# Shaping a minibinder against an NYN domain-containing protein

The binder covers a mixed surface on its target, an NYN domain-containing protein. Hydrophobic and aromatic side chains from helices and strands form the middle of the site, a loop offers backbone groups for hydrogen bonding, and charged residues lie around the edges.

Target sequence: MFYRDERLALFIDGSNLYAAAKSLGFDIDYKLLRQEFMRRGKLLRAFYYTALLENDDYSPIRPLVDWLHYNGFTMVTKPAKEFTDSQGRRKVKGNMDIELTVDAMEIASHVDHIVLFSGDGDFRPLVEALQRKGVRVSVCSTIRSQPPMIADELRRQADNFIELDELREVVGRPPREDRPSRATSEEELADEG

Starting binder sequence: DIDEKIKAIEEALEFVIKLPEEVRNEALELYLNMVDFYIEEIDLNPEQQKRLDEIEERIRAAR

The binder has 63 residues in three helices, with helix 2 supplying most of the interface. All structures and binding changes here are computed by a model, not measured. Each mutant is built on the best design so far, the incumbent, and compared with it.

## 1. A8→S and A12→I

Basically, A8→S with A12→I pushes predicted binding downward. In helix 1, A8 rests against target P63 and A12 against target I61. The polar serine only grazes P63, while the larger isoleucine meets target Y58, P60 and P63. The binder shifts, and its E22 and E26 lose hydrogen bonds. The added bulk may displace the helix, although the substitutions cannot be judged separately. The starting design stays.

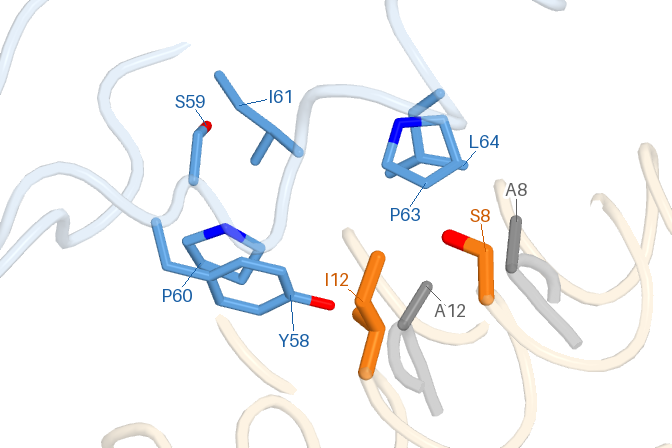
A12→I and A8→S near target Y58, P60, I61 and P63, with old side chains gray, new ones orange and target residues blue. Throughout, dashed lines are the polar contacts of just the one model drawn; some don't hold up in repeat predictions, and the text doesn't count them.

## 2. R60→N

In this model, R60→N appears to leave the binder no better or worse at binding the target. The arginine, in helix 3, has no lasting target contact, and asparagine merely brushes target R176. Neither seems to contribute much, and the substitution is not kept.

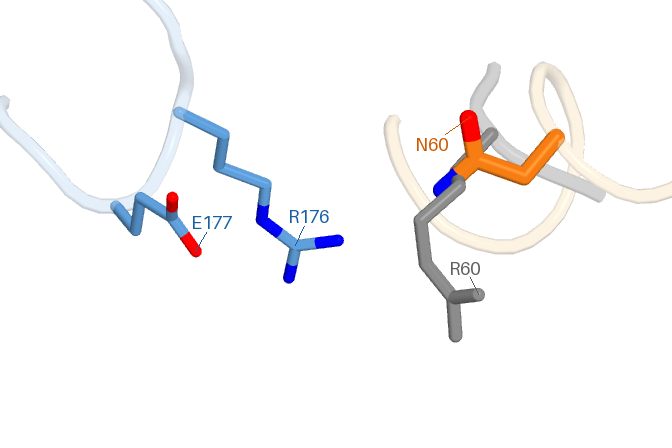
R60→N beside target R176 and E177.

## 3. P20→N and D36→L

Our model suggests that P20→N with D36→L greatly hinders recognition of the target. P20, in the loop before helix 2, nestles against target E82, R90 and V92. D36, in helix 2, forms a salt bridge with target R173, despite lying near the like-charged target D29. The mutant cannot be placed reliably, so a looser loop and a lost charge pair are only possible explanations. The incumbent stands.

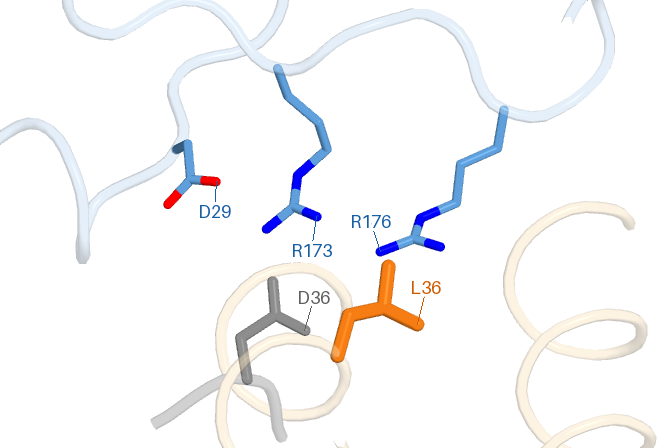
D36→L laid onto the earlier design's pose, near target D29, R173 and R176.

## 4. L19→M and V35→M

For the mutant carrying L19→M and V35→M, predicted binding shows a loss relative to the incumbent. Loop residue 19 trades a glancing contact with target R90 for packing against target L52. In helix 2, residue 35 loses its faint contact with target L64. These small changes do not explain the loss, and both substitutions are dropped.

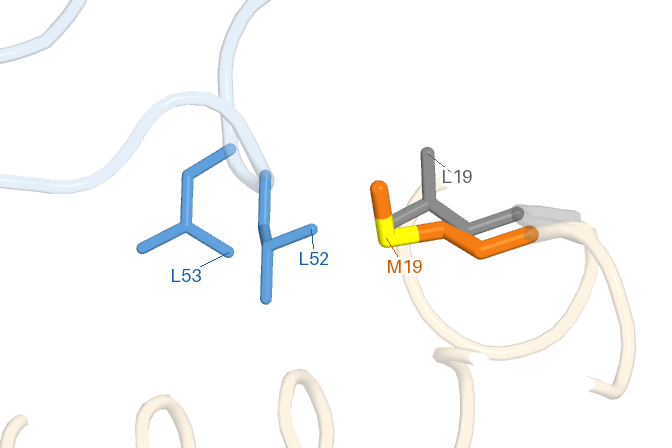
L19→M beside target L52 and L53.

## 5. F15→M and N33→V

Together, F15→M and N33→V push modelled binding downward. F15 in helix 1 lies against target L53 and P60, whereas methionine keeps only P60. N33 in helix 2 hydrogen-bonds to the backbone of target I28 and Y30, and to target R173. Valine's side chain cannot make these bonds and instead meets target W67 in a shifted pose. Losing the polar anchor plausibly matters, as may the reduced packing at 15. Neither is retained.

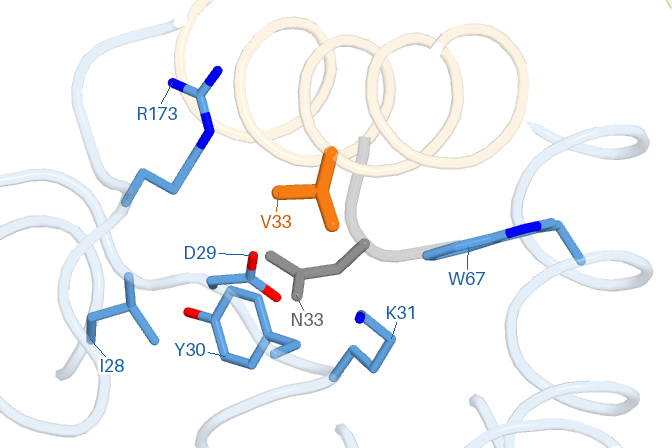
N33→V among target I28, Y30, W67 and R173.

## 6. L30→F

In this model, L30→F appears to leave the binder worse at binding the target. L30, midway along helix 2, fits against target strand residues Y48, T50 and M75. Phenylalanine keeps Y48 but otherwise turns to target Y30, L64 and L68. The binder moves, losing packing at its A12, F15 and E22. The rigid ring probably fits only at the expense of other contacts, and leucine stays.

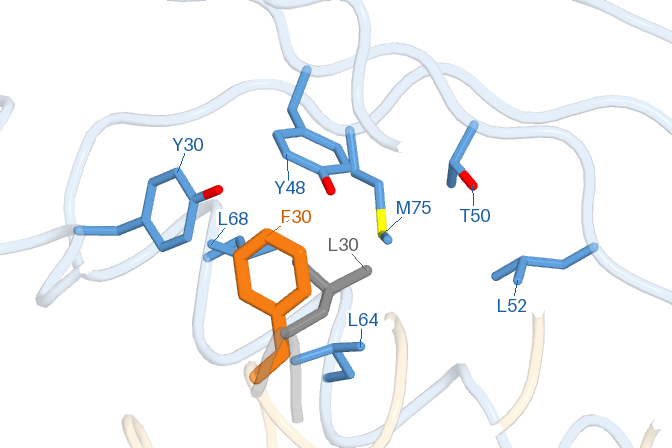
L30→F among target Y30, Y48, T50, L64, L68 and M75.

## 7. N25→H, E26→D, N33→E and E40→K

Our model suggests that combining N25→H, E26→D, N33→E and E40→K severely hinders recognition. All lie in helix 2, where N25 skims target Y18, E26 hydrogen-bonds to target S15, and E40 lies against target K31. No dependable pose emerges for the mutant. Repulsion is a reasonable guess, since E33 would sit near target D29 and K40 near target K31. The incumbent is unchanged.

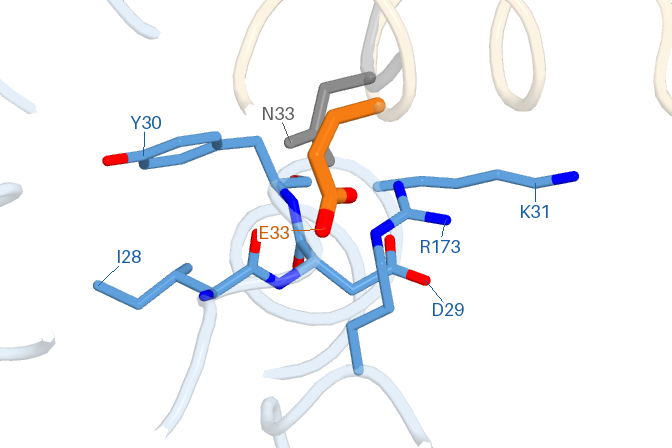
N33→E laid onto the earlier design's pose, near target I28, D29, Y30 and R173.

## 8. F15→Y and R60→E

With F15→Y and R60→E, the computed result is a gain in binding over the incumbent. Tyrosine preserves the aromatic contact with target P60, packs against target I61 instead of L53, and adds a hydrogen bond to the backbone of target E54. Residue 60 has no persistent partner before or after. The contacts point toward the new hydroxyl, although this pair does not isolate it. Both substitutions are carried forward.

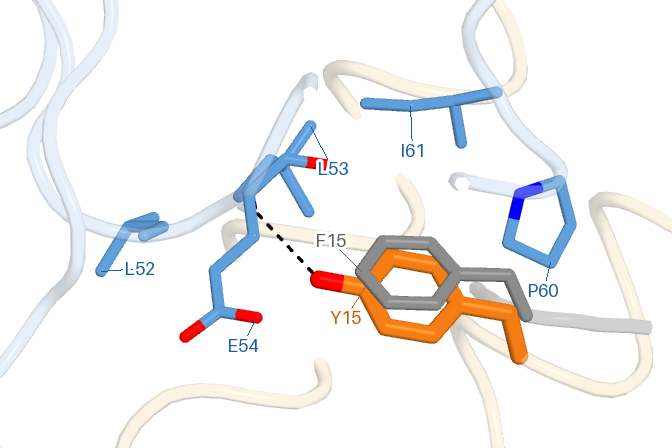
F15→Y beside target L53, E54, P60 and I61.

## 9. Y15→D, N33→L, M34→F and Q49→D

The combination of Y15→D, N33→L, M34→F and Q49→D pushes predicted binding sharply downward. It removes the ring at 15 and the hydrogen-bonding amide at 33. It also puts a rigid ring where flexible M34 fits among target L64, V65, L68 and M75. Q49, in helix 3, hardly reaches target R182. The model finds no convincing placement, perhaps because several anchors change at once, and the mutant is discarded.

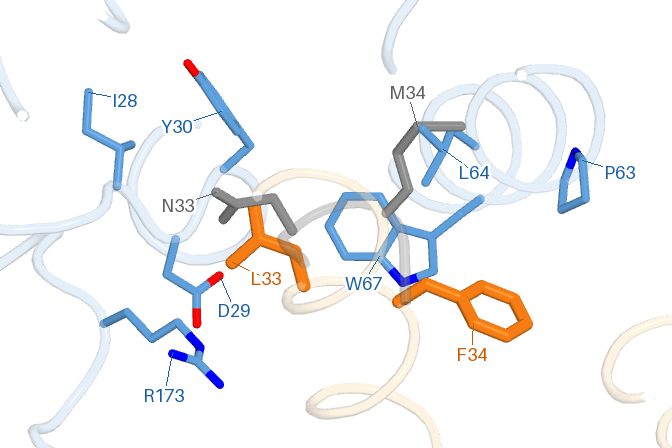
N33→L and M34→F near target I28, Y30, L64 and W67.

## 10. E26→Q, E29→V, V35→L and F37→M

In this model, E26→Q, E29→V, V35→L and F37→M appear to leave binding about where it was. As the pose shifts, Q26 adds hydrogen bonds to target Y48 and T50, and V29 removes a negative charge beside target D27. However, F37's packing against target Y30, K31, R34, L68 and F73 gives way to a methionine touching only target W67. L35 has no stable contact. Gains and losses along helix 2 may cancel, and the incumbent remains.

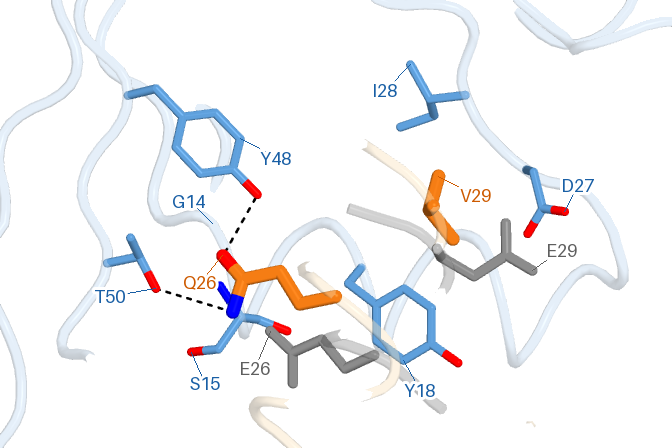
E26→Q and E29→V near target S15, Y18, D27, Y48 and T50.

## 11. E26→H and A27→W

Our model suggests that E26→H with A27→W has little effect on recognition. Histidine hydrogen-bonds to target Y48 in place of S15. A27, in helix 2, scarcely reaches target L52 and L53, whereas tryptophan spreads across target T50, L52, I61 and L64. The binder shifts and its A12, V23 and L30 change partners or lose contacts, which may offset the new packing. Neither substitution is adopted.

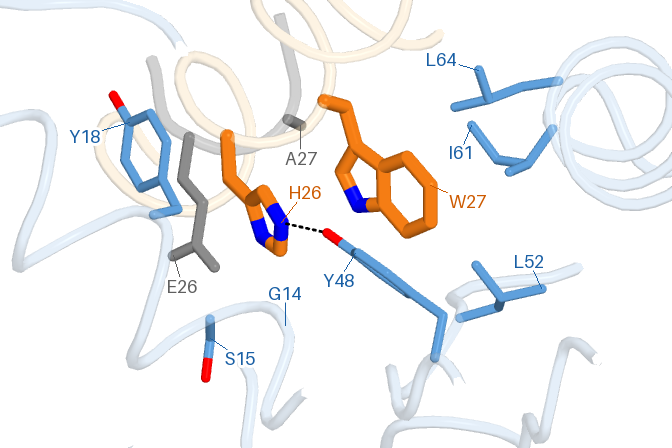
E26→H and A27→W among target S15, Y18, Y48, L52, I61 and L64.

## 12. A27→Y

For A27→Y, predicted binding shows a gain over the incumbent. Where alanine makes little contact, tyrosine packs against target T50, I61 and L64 and hydrogen-bonds to the backbone of target A51. This lone substitution earns the credit, probably because its ring fills hydrophobic space while its hydroxyl finds a polar partner.

The binder also resettles. Its L19 and P20 gain contact with target L53, while its Y15 loses the bond to target E54. This mutant becomes the incumbent.

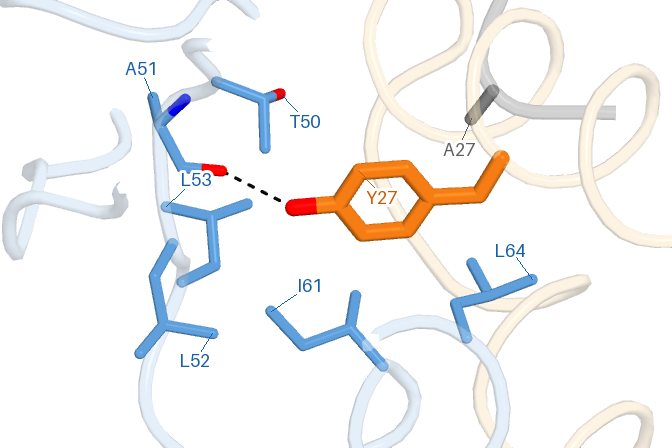
A27→Y among target T50, A51, I61 and L64.

## 13. N33→W and E60→W

Basically, N33→W with E60→W lowers expected binding. W33 lies against target Y30, K31, W67, N71 and F73, but gives up the backbone hydrogen bonds to target I28 and Y30. E60, which in the incumbent's pose forms a salt bridge with target R173, becomes a ring resting on target R176. Binder E40 and E41 also lose salt bridges to target K31. Extra packing apparently fails to replace these polar interactions, and the incumbent holds.

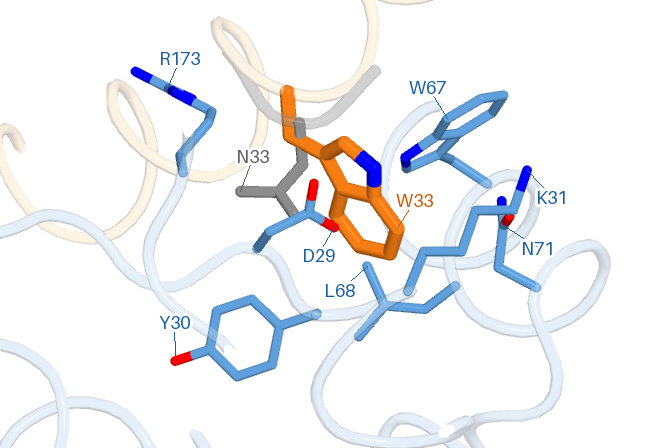
N33→W among target Y30, K31, W67 and N71.

## 14. A12→L, E29→A, F37→L and I39→F

In this model, A12→L, E29→A, F37→L and I39→F appear to weaken binding. Alanine at 29 keeps contact with target Y18 but loses target D27 and the hydrogen bond to the backbone of target I28. Residue 12 moves from target Y58 to P60, I61 and L64. Residue 37 exchanges target Y70 for K31, and residue 39 leaves target R176. Binder Y27 also loses its packing against target T50 and L64, so part of the cost may be indirect. None is kept.

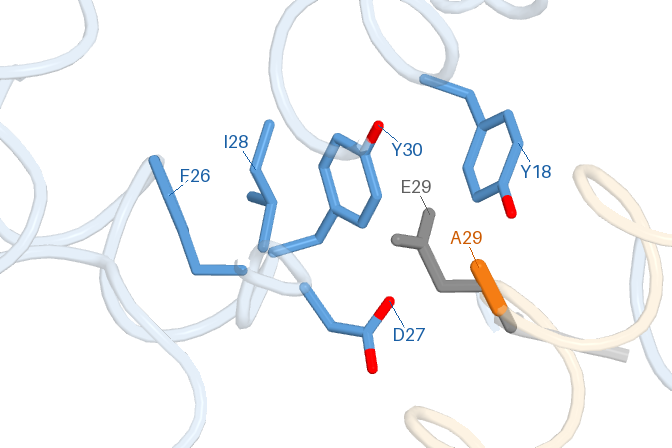
E29→A beside target Y18, D27 and I28.

## 15. V23→L, E26→I, Y31→F and M34→V

Our model suggests that V23→L, E26→I, Y31→F and M34→V, all in helix 2, together enhance recognition. The longer L23 keeps target V92 and also reaches target A51 and L53. I26 gives up hydrogen bonds to target Y48 and T50 but still rests on target S15 and Y18. F31 loses a backbone bond to target P60 and packs against target I61 and L64. V34 retains target L64 and W67 while releasing P63.

Better hydrophobic fit and a lower cost of burying polar groups may outweigh the lost bonds, though no single substitution can be credited. All four are carried forward.

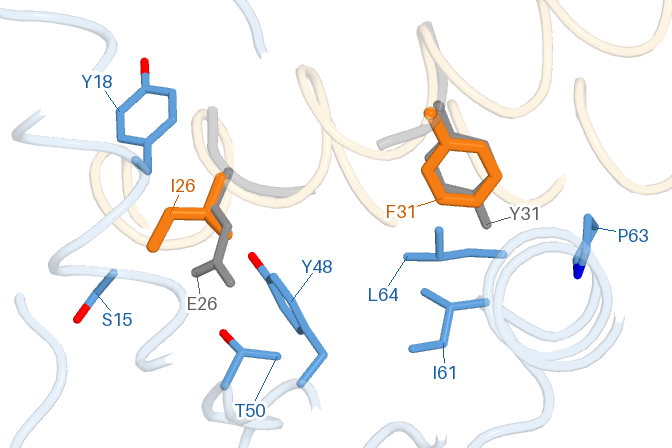
E26→I and Y31→F near target S15, Y18, Y48, T50, I61 and L64.

## 16. Y27→F, D36→L, I39→E and E60→L

For Y27→F, D36→L, I39→E and E60→L, the modelled outcome is a loss of binding relative to the incumbent. F27 preserves much of the ring's packing but cannot hydrogen-bond to target A51. L36 forfeits salt bridges with target R173 and R179, and L60 loses its pairing with R173. New bridges from E39 to target R179, and from binder D53 and E57 to target R176, seem insufficient to compensate. The incumbent is retained.

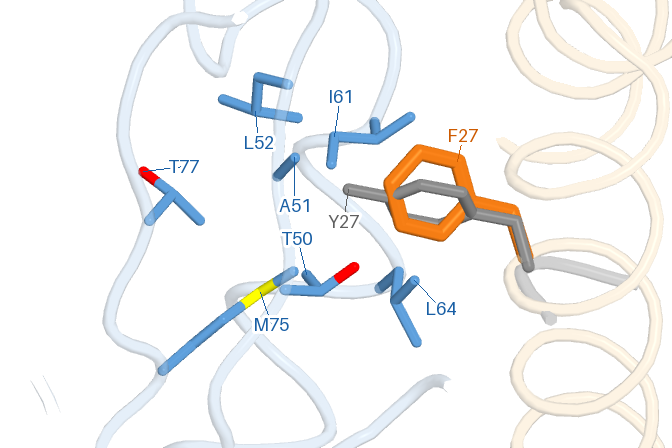
Y27→F among target T50, A51, L52, I61 and L64.

## The final design and what the target wants

The best design is mutant 15, whose predicted binding is far better than the starting design's and whose interface is confidently modelled. It carries F15→Y, V23→L, E26→I, A27→Y, Y31→F, M34→V and R60→E.

Final binder sequence: DIDEKIKAIEEALEYVIKLPEELRNIYLELFLNVVDFYIEEIDLNPEQQKRLDEIEERIEAAR

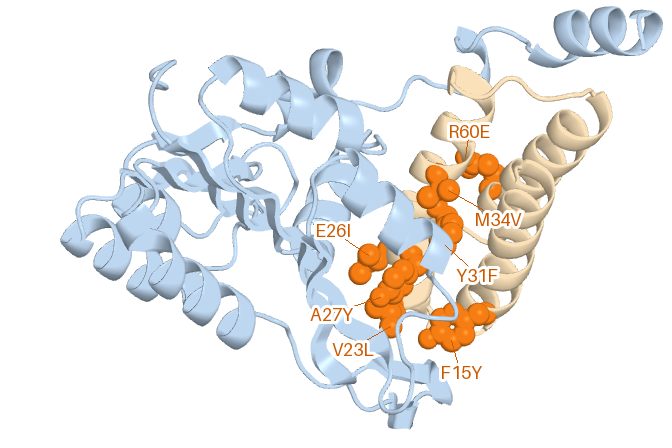
The final complex, with the target pale blue, the binder pale orange and side chains that differ from the start shown as orange spheres.

The predictions favor a hydrophobic face on helix 2, supported by hydrogen bonds to the target's backbone. The clearest evidence is for tyrosine at binder position 27, which covers target I61 and L64 and bonds to target A51, and for leucine over phenylalanine at 30. Binder L23, I26, F31 and V34 are favored as a group, flanked by aromatic residues at 15 and 37 and proline at 20.

Among polar positions, the predictions favor keeping binder N33 against the backbone of target I28 and Y30, and acidic residues at 36 and 60 facing target R173. They argue against replacing N33, swapping those acids for hydrophobic residues, or enlarging binder A12. Every mutant that does so has weaker predicted binding, although each also carries other substitutions.